Nanobody design against the mini-circle protein from Actinomycetes

Target, the mini-circle protein: MTSSGNRALAVLATDERTQLEAFLDEYRQRADDALDGLTEEQARRSLVPSRTTLLGLVKHLTFVERVWFGEVVTGTPRTAFGLPAASEDSFLLDDGDTVASVLAAHRDACAASRAAVAGRALDDVLTGHRFGAMTLRWIHLHCLREFAQHAGHADILREQVVTPNHLT

Starting nanobody, numbered sequentially along the chain: EVQLQESGGGLVQAGGSLRLSCAASGRTDSLVKMGWFRQAPGKEREFVAEIIFLGDLTYYADSVKGRFTISRDNAKNTVYLQMNSLKPEDTAVYYCAALSLDLGFDYYWGQGTQVTVSS

In silico complex, binder last:
């Protein structure tokens, strides 16, 4: 088992923006790592009564990136990426979804998010289409709690998918 | 549930003024902000102004800054939008919106009130 680096430890005394970005990027990497070495069946495996799967979690985090750093910050609508109106529907798997395609979409969304916030201040007030006024700082904090919560879900699901005697 | 009732719309000449009001009723104790959105024909609904109850903080779209003022009465159940120096491009249906802790990232919406600014 390979652990991810801890980017947050590199920023213990830096400014707030650098800290928030490092925390977000740490969890962005953990989302990618959640699918590492899995078969398509393992990534799609249903282990709980909800729609939540490892693949679905990464799709949901892609939705979070596109809504909050995309639609709210830049005005680019989520429909440009075929994303649903309701957050709970972002976990749904299509027949064509693969580990590779979902990871590629997630990486593209993360890159777009970094570009969207470049040159903006944390105190900038955003009045995105349907969410009203909020600061970029609040968006960073909201996304961080989304990422951290779902990383925890992914850790538990991954443990259940990969048994102690199971070869990856 | 929360119900929102707008009033104060109408027809006005360019350069004129209107004052919109929105009264909230029902389960209002969990409301955290109220404001106004507008929708012109063929366009998407857009943010106009809002007031965040904690601290009475106000925010405006760039297109209305300096012309529109949002306020809240002491009862905290009614918000007003004073619209001055109105332009034809302000013509739209104006919707009151209220954010409650019980809906997450969605708003309660009023039925809308028409504002028409003639040139």
């Amino acid at each position: 088992m390979t652990s991810s680096g801890n980017r947050a430890l590199a920023v213990l005394a830096t400014d707030e923006r650098t800290q928030l970005e490092a925390f977000l990027d740490e969890y962005r990497q953990r989302a990618d790592d959640a699918l590492d070495g899995l078969t398509e069946e393992q990534a799609r495996r249903s282990l709980v009564p909800s729609r939540t799967t490892l693949l679905g979690l990464v799709k949901h985090l892609t939705f979070v990136e596109r809504v909050w750093f995309g639609e709210v910050v830049t005005g680019t609508p989520r429909t440009a990426f075929g994303l649903p109106a309701a957050s709970e529907d972002s976990f749904l798997l299509d027949d064509g979804d693969t580990v590779a395609s979902v990871l590629a979409a997630h990486r593209d969304a993360c890159a777009a998010s970094r570009a969207a916030v470049a040159g903006r201040a944390l105190d900038d007030v955003l009045t995105g289409h349907r969410f009203g006024a909020m600061t970029l700082r609040w968006i960073h904090l909201h996304c961080l709690r989304e990422f951290a919560q779902h990383a925890g879900h992914a850790d538990i699901l991954r443990e259940q998918v990969v048994t102690p005697n199971h070869l990856t | 549930e929360v119900q929102l009732q707008e009033s104060g719309g109408g027809l006005v000449q360019a350069g004129g003024s209107l004052r919109l009001s929105c009264a909230a009723s029902g389960r209002t104790d969990s409301l955290v902000k109220m404001g106004w959105f507008r929708q012109a024909p063929g366009k998407e609904r857009e943010f106009v102004a809002e007031i965040i109850f904690l601290g009475d903080l106000t925010y405006y779209a760039d297109s209305v800054k300096g012309r529109f003022t949002i306020s809240r009465d002491n009862a905290k159940n009614t918000v007003y939008l004073q619209m001055n120096s109105l332009k034809p491009e302000d013509t739209a249906v104006y919707y009151c919106a209220a954010l409650s802790l019980d809906l997450g990232f969605d708003y309660y919406w009023g039925q809308g009130t028409q504002v028409t600014v003639s040139s």

All structures and effects described here were computed from structure predictions, and none was measured.

1. The first step changed glutamate 50 to isoleucine in the nanobody's CDR2, and the edit was computed to be unfavorable. It replaced a negatively charged side chain with a branched hydrocarbon that cannot form hydrogen bonds. Neither the starting design nor the variant could be placed reliably on the target, so the loss could not be traced to a contact. Glu50 was kept.

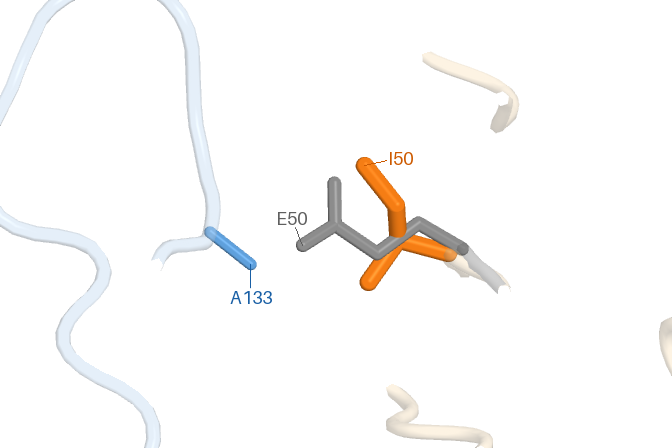
Glutamate 50 to isoleucine near target Ala133, with the earlier binder overlaid on the new pose, the old side chain in gray, the new one in orange and the target in blue. Dashes in these pictures mark polar contacts in a single prediction; the text goes by what most predictions agree on, which may be fewer bonds.

2. Changing phenylalanine 105 to tyrosine, in CDR3 of the starting design, gave a predicted loss. The edit preserved the aromatic ring and added a hydroxyl at its tip. The binder's position remained uncertain, leaving no way to tell what that hydroxyl encountered, and the edit was dropped.

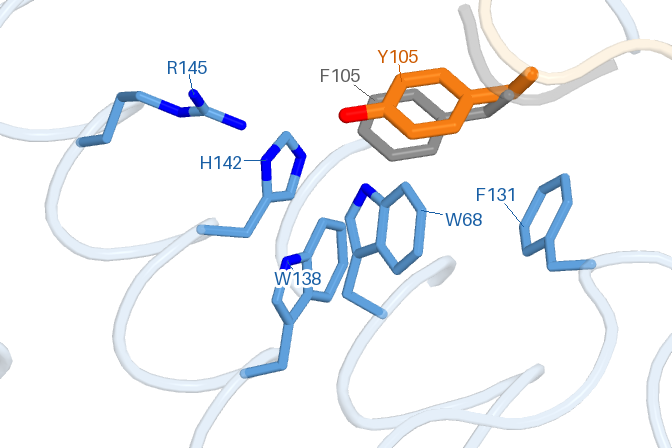
Phenylalanine 105 to tyrosine, with target Trp68, Phe131, Trp138, His142 and Arg145.

3. At the same position, phenylalanine 105 to serine was also computed to be unfavorable. Here a small polar side chain replaced the ring altogether. Again there was no dependable model of the complex to explain the result, and the starting sequence remained the best design so far.

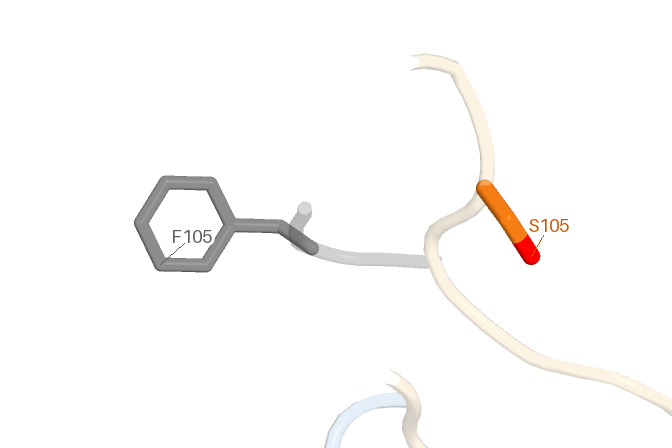
Phenylalanine 105 to serine, with the earlier binder overlaid on the new pose and no target residue near enough to draw.

4. Further along CDR3, tyrosine 107 to phenylalanine produced a predicted loss. Removing the hydroxyl left a ring unable to donate a hydrogen bond, but with both designs uncertainly placed, nothing showed that such a bond had been broken. Tyr107 stayed.

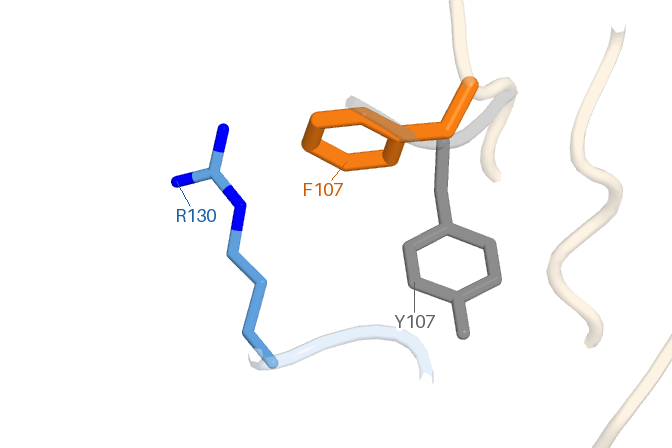
Tyrosine 107 to phenylalanine near target Arg130, with the earlier binder overlaid on the new pose.

5. The next edit, tyrosine 107 to asparagine, was computed to be unfavorable as well. It made the complementary exchange, giving up the ring while retaining the ability to form hydrogen bonds. The short amide did not settle the nanobody onto any site, so contacts offered no explanation, and the starting design was retained.

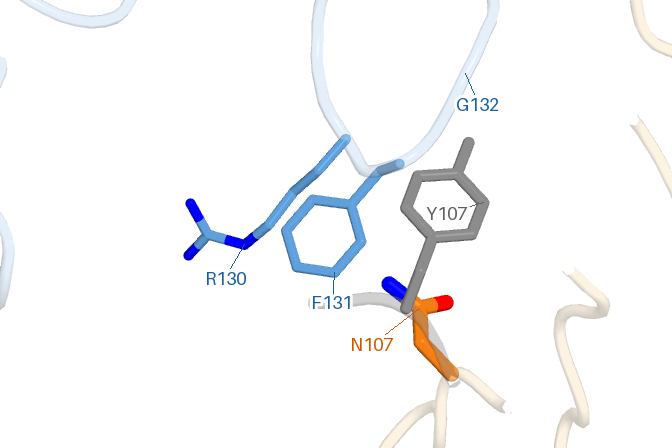
Tyrosine 107 to asparagine, with target Arg130, Phe131 and Gly132.

6. In CDR2, tyrosine 59 to phenylalanine brought a predicted gain. The nanobody now took up a credible position on a target loop, with Phe59 resting against the target's Val125 and Ala133. Both have small nonpolar side chains, which plausibly suited a plain ring better than one carrying a hydroxyl, since burying a hydroxyl without a partner is costly. In this arrangement the binder's Lys33, Glu50 and Tyr107 formed hydrogen bonds to the loop's backbone between Phe131 and Ala133. The variant became the best design so far.

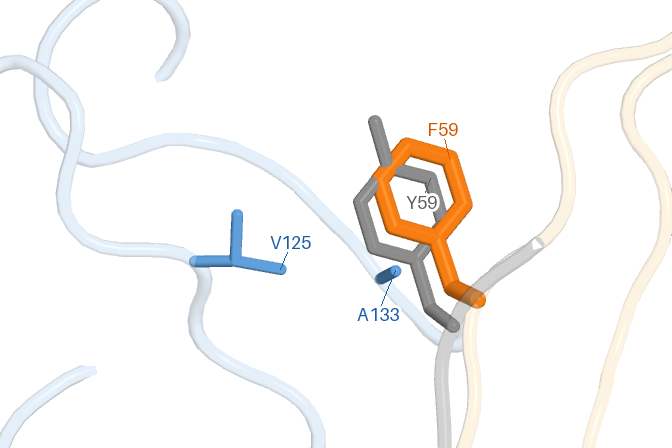
Tyrosine 59 to phenylalanine, with target Val125 and Ala133.

7. With Phe59 in place, tyrosine 107 to glutamine was computed to be strongly unfavorable. Tyr107 had lain against the target's Phe131 and hydrogen-bonded to the backbone of Phe131 and Gly132. With glutamine, the complex could no longer be modelled with confidence. In this sequence the tyrosine appeared to be an anchor, combining ring contact with polar recognition of the main chain. The edit was not adopted.

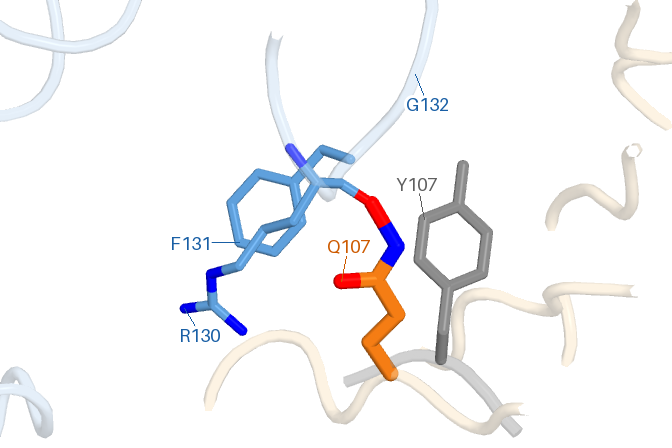
Tyrosine 107 to glutamine, with target Arg130, Phe131 and Gly132.

8. This step combined lysine 33 to asparagine in CDR1, glutamate 50 to glutamine, and tyrosine 107 to glutamine. The result was a large predicted gain. Lys33 had hydrogen-bonded to the backbone of the target's Phe131, whereas Asn33 only grazed that residue. Glu50 had bonded to the backbone of target Ala133, and Gln50 reached the backbones of both Phe131 and Ala133 while lying against Gly132. An amide can both donate and accept hydrogen bonds, which suits an exposed stretch of main chain. Gln107 stayed in contact with Phe131 but directed its hydrogen bonding to the backbone of target Arg130, and the binder's Phe105 largely withdrew from Phe131.

The gain could not be assigned to any single edit. Comparison with step 7 did show that Gln107, costly alone, could belong to a better design once positions 33 and 50 had changed. All three edits were carried forward.

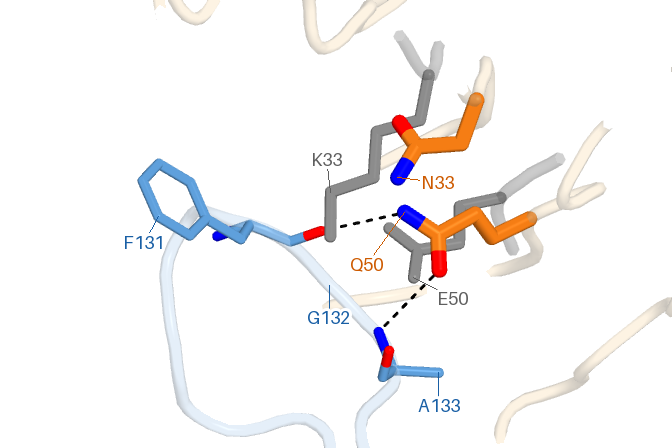
Glutamate 50 to glutamine and lysine 33 to asparagine, with target Phe131, Gly132 and Ala133.

9. Reverting glutamine 50 to glutamate in the new design caused a large predicted loss. Gln50 had been hydrogen-bonded to the backbone of target Phe131 and Ala133, and without it the binder had no well-defined placement. This step isolated the value of glutamine over glutamate in the current sequence. Glutamate had been tolerated alongside Lys33 and Tyr107, so its fit probably depended on the surrounding residues, perhaps on the lysine's positive charge. Gln50 was kept.

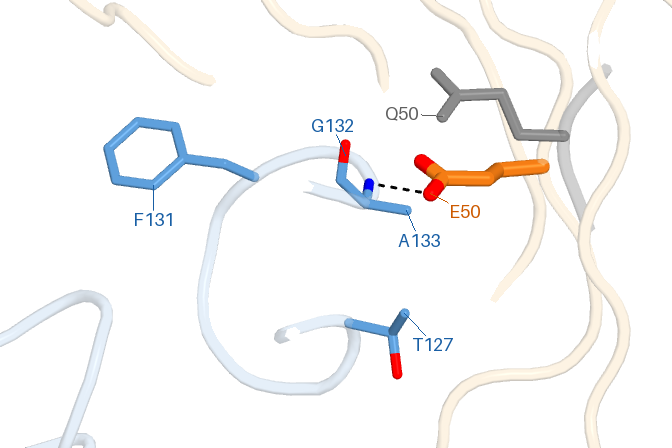
Glutamine 50 to glutamate, with target Thr127, Phe131, Gly132 and Ala133.

10. Glutamine 50 to aspartate was computed to be about neutral. The shorter Asp50 retained hydrogen bonding to the backbone of target Ala133 but gave up the contacts with Phe131 and Gly132. Other binder residues appeared to compensate. Asn33 bonded to the backbone of Phe131, while Phe105 leaned on Phe131 and used its own backbone to bond to target Arg130. Because aspartate is also acidic, negative charge alone could not explain step 9, and side-chain length probably mattered too. The best design so far kept Gln50.

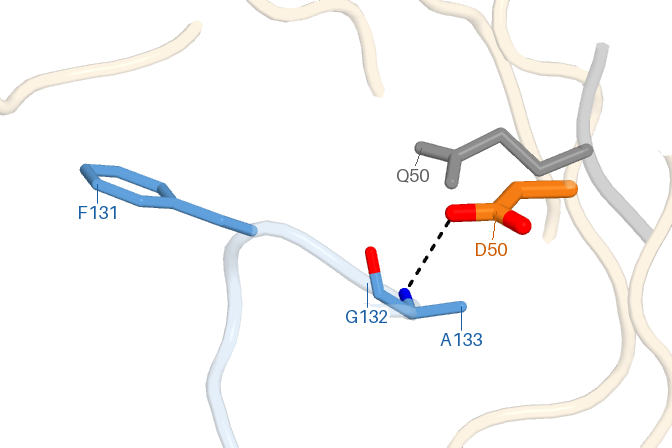
Glutamine 50 to aspartate, with target Phe131, Gly132 and Ala133.

11. Asparagine 33 to aspartate, phenylalanine 59 to methionine and glutamine 107 to tyrosine were made together, and the set was computed to be unfavorable. The nanobody adopted a different pose. Asp33 lacked even the light contact that Asn33 had made with the target's Phe131, and the flexible Met59 had no lasting partner, whereas Phe59 had covered target Val125 and Ala133. Tyr107 still met Phe131, but without the bond that Gln107 had made to the Arg130 backbone. Any of these changes could have contributed, and none was retained.

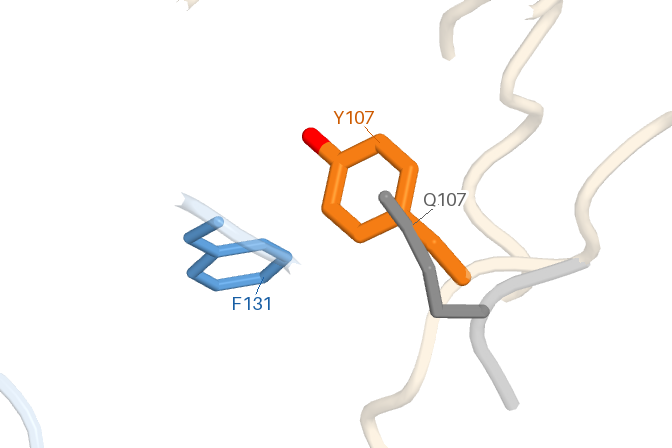
Glutamine 107 to tyrosine near target Phe131, with the earlier binder overlaid on the new pose.

12. Changing glutamine 50 to glutamate, phenylalanine 59 to tyrosine and glutamine 107 to tyrosine led to a large predicted loss. The edits altered the binder residues that had held the target loop's backbone and its Val125 and Ala133 patch, and no reliable complex remained. The variant differed from the starting sequence only by Asn33, so that residue by itself was evidently not enough to position the binder. The design from step 8 stood.

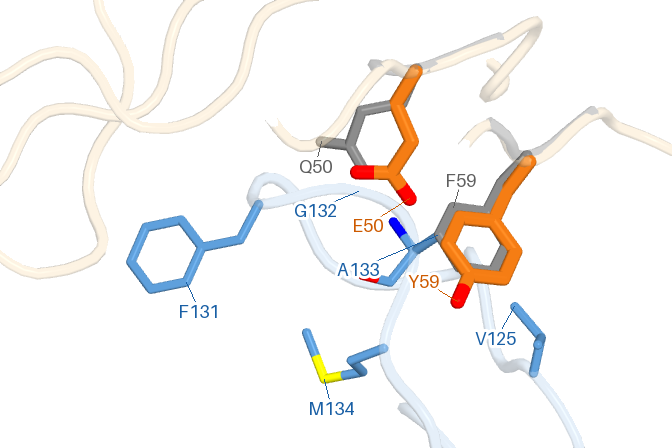
Glutamine 50 to glutamate and phenylalanine 59 to tyrosine, overlaid on the earlier design's pose, with target Val125, Phe131, Gly132, Ala133 and Met134.

13. Phenylalanine 105 to tyrosine, now made in the design from step 8, left the prediction essentially unchanged. Phe105 had only brushed the target's Phe131, and Tyr105 made no consistent contact. A ring at the margin of this interface probably had little to lose or gain from a hydroxyl, although the same edit had been unfavorable in the starting sequence. It was not carried forward.

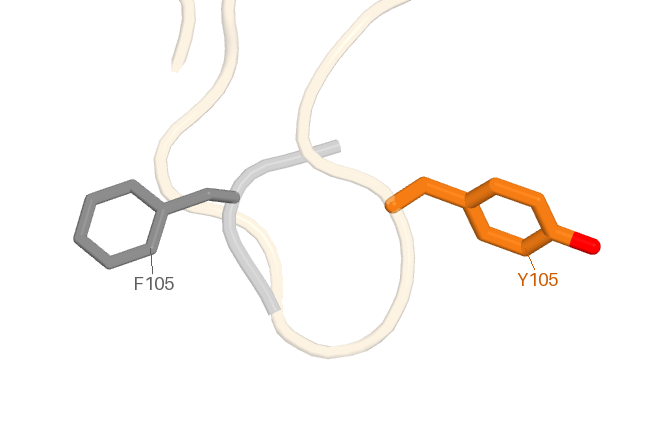
Phenylalanine 105 to tyrosine, with the earlier binder overlaid on the new pose and no target residue within drawing range.

14. Isoleucine 52 to serine, in CDR2, was computed to be strongly unfavorable. Ile52 had made only glancing contact with the target's Ala133, yet with serine the binder's placement became uncertain. So light a contact did not explain so large an effect. The bulky nonpolar side chain may have supported the shape of CDR2 or sheltered the hydrogen bonds of nearby Gln50 from water. Ile52 stayed.

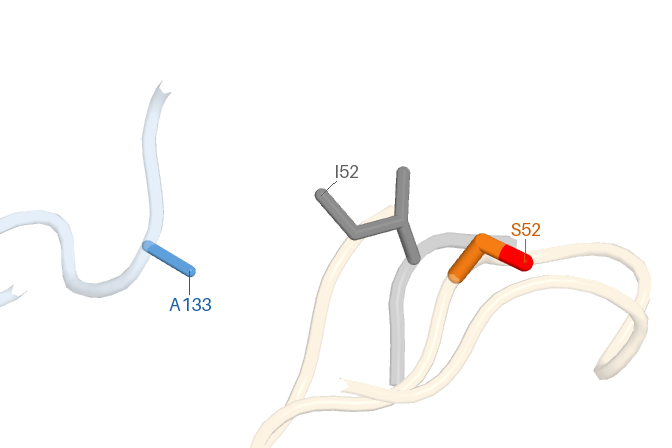
Isoleucine 52 to serine, overlaid on the earlier design's pose, with target Ala133.

15. Changing phenylalanine 105 to asparagine yielded a predicted gain. Phe105 had been only loosely in touch with the target's Phe131, and Asn105 had no stable contact of its own. The new interactions came from its neighbors in CDR3. Asp106 formed a salt bridge with the target's Arg130 and settled against Phe131, while Gln107 added hydrogen bonding to the Arg130 side chain.

Replacing the ring may have let CDR3 bring an acid and an amide up to the positively charged arginine. This was not a general benefit of small polar residues, since serine here had been unfavorable in the starting sequence. The Asn105 variant became the best design so far.

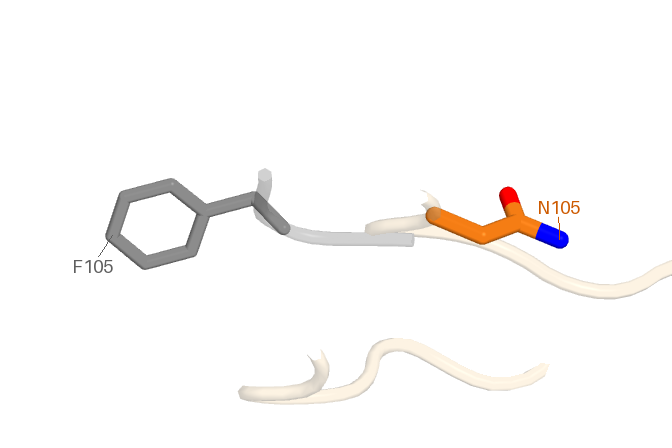
Phenylalanine 105 to asparagine, with the earlier binder overlaid on the new pose and no target residue close enough to show.

16. The combination of glutamine 50 to serine, phenylalanine 59 to histidine and aspartate 106 to tyrosine gave a large predicted loss. No trustworthy placement survived. Serine may have been too short to reach the backbone of target Phe131 and Ala133, histidine offered a more polar ring to Val125 and Ala133, and tyrosine lacked the charge for a salt bridge with Arg130. Each was a plausible cause, but their shares could not be separated. All three edits were discarded.

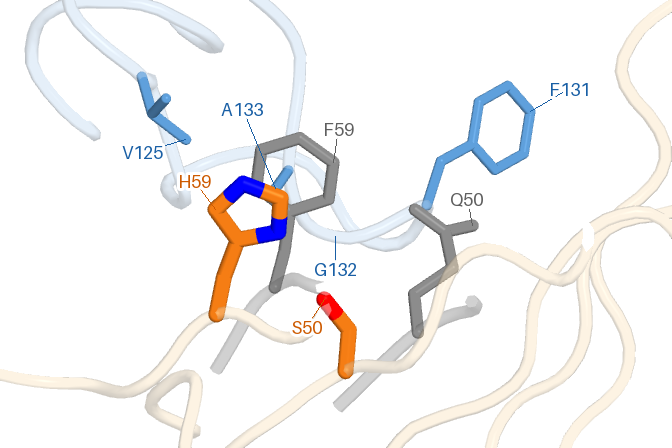
Phenylalanine 59 to histidine and glutamine 50 to serine, with target Val125, Phe131, Gly132 and Ala133.

17. Glutamine 107 to tyrosine, made alone in the design from step 15, was computed to be strongly unfavorable. Gln107 had lain along the target's Arg130, hydrogen-bonding to both its backbone and its side chain. Tyr107 preserved the backbone bond and touched Arg130 and Phe131, and the binder's framework residue Phe37 also came against Arg130, but the bond to the arginine side chain disappeared. The added nonpolar contact apparently did not repay that loss, though the contacts only partly explained the size of the effect. Together with step 7, this showed that the preferred residue at 107 depended on the rest of the binder. Gln107 was kept.

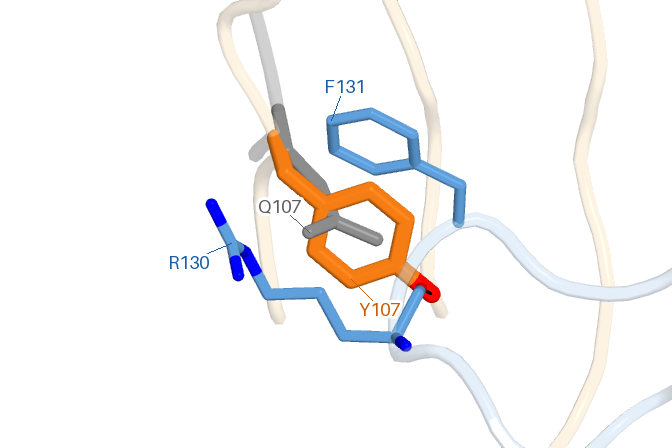
Glutamine 107 to tyrosine, with target Arg130 and Phe131.

The best design overall was the one from step 15, carrying lysine 33 to asparagine, glutamate 50 to glutamine, tyrosine 59 to phenylalanine, phenylalanine 105 to asparagine and tyrosine 107 to glutamine. It represented a large predicted gain over the start, and its interface was modelled with moderate confidence.

Final nanobody: EVQLQESGGGLVQAGGSLRLSCAASGRTDSLVNMGWFRQAPGKEREFVAQIIFLGDLTFYADSVKGRFTISRDNAKNTVYLQMNSLKPEDTAVYYCAALSLDLGNDQYWGQGTQVTVSS

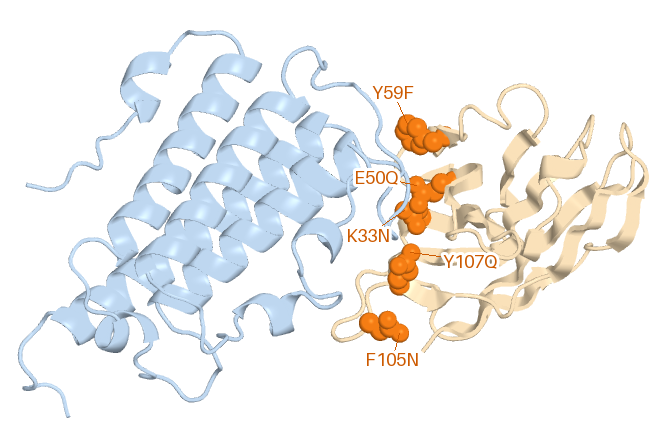
The whole final complex, with the target in pale blue, the binder in pale orange and the side chains that differ from the start as orange spheres.

The predictions favored a binder that gripped the target's loop from Val125 to Ala133 through both backbone hydrogen bonds and nonpolar contact. On the nonpolar side, they favored phenylalanine at binder position 59 against Val125 and Ala133, accompanied by framework Phe47 against Thr127, Gly132 and Ala133, and Leu99 against Phe131. The last two were never varied. On the polar side, they favored glutamine at 50 for the backbone of Phe131 and Ala133, with aspartate about equal where it was tried. The target's Arg130 was best met by an acid at 106 and glutamine at 107, helped indirectly by asparagine at 105.

Once Asn33, Gln50 and Gln107 were in place, the predictions argued against glutamate at 50, tyrosine at 107 and shrinking Ile52 to serine. Replacing Phe59 or Asp106 also accompanied losses, though only in combination with other edits. The preferences at 50 and 107 were tied to their surroundings, so the predictions favored keeping these residues together as a set.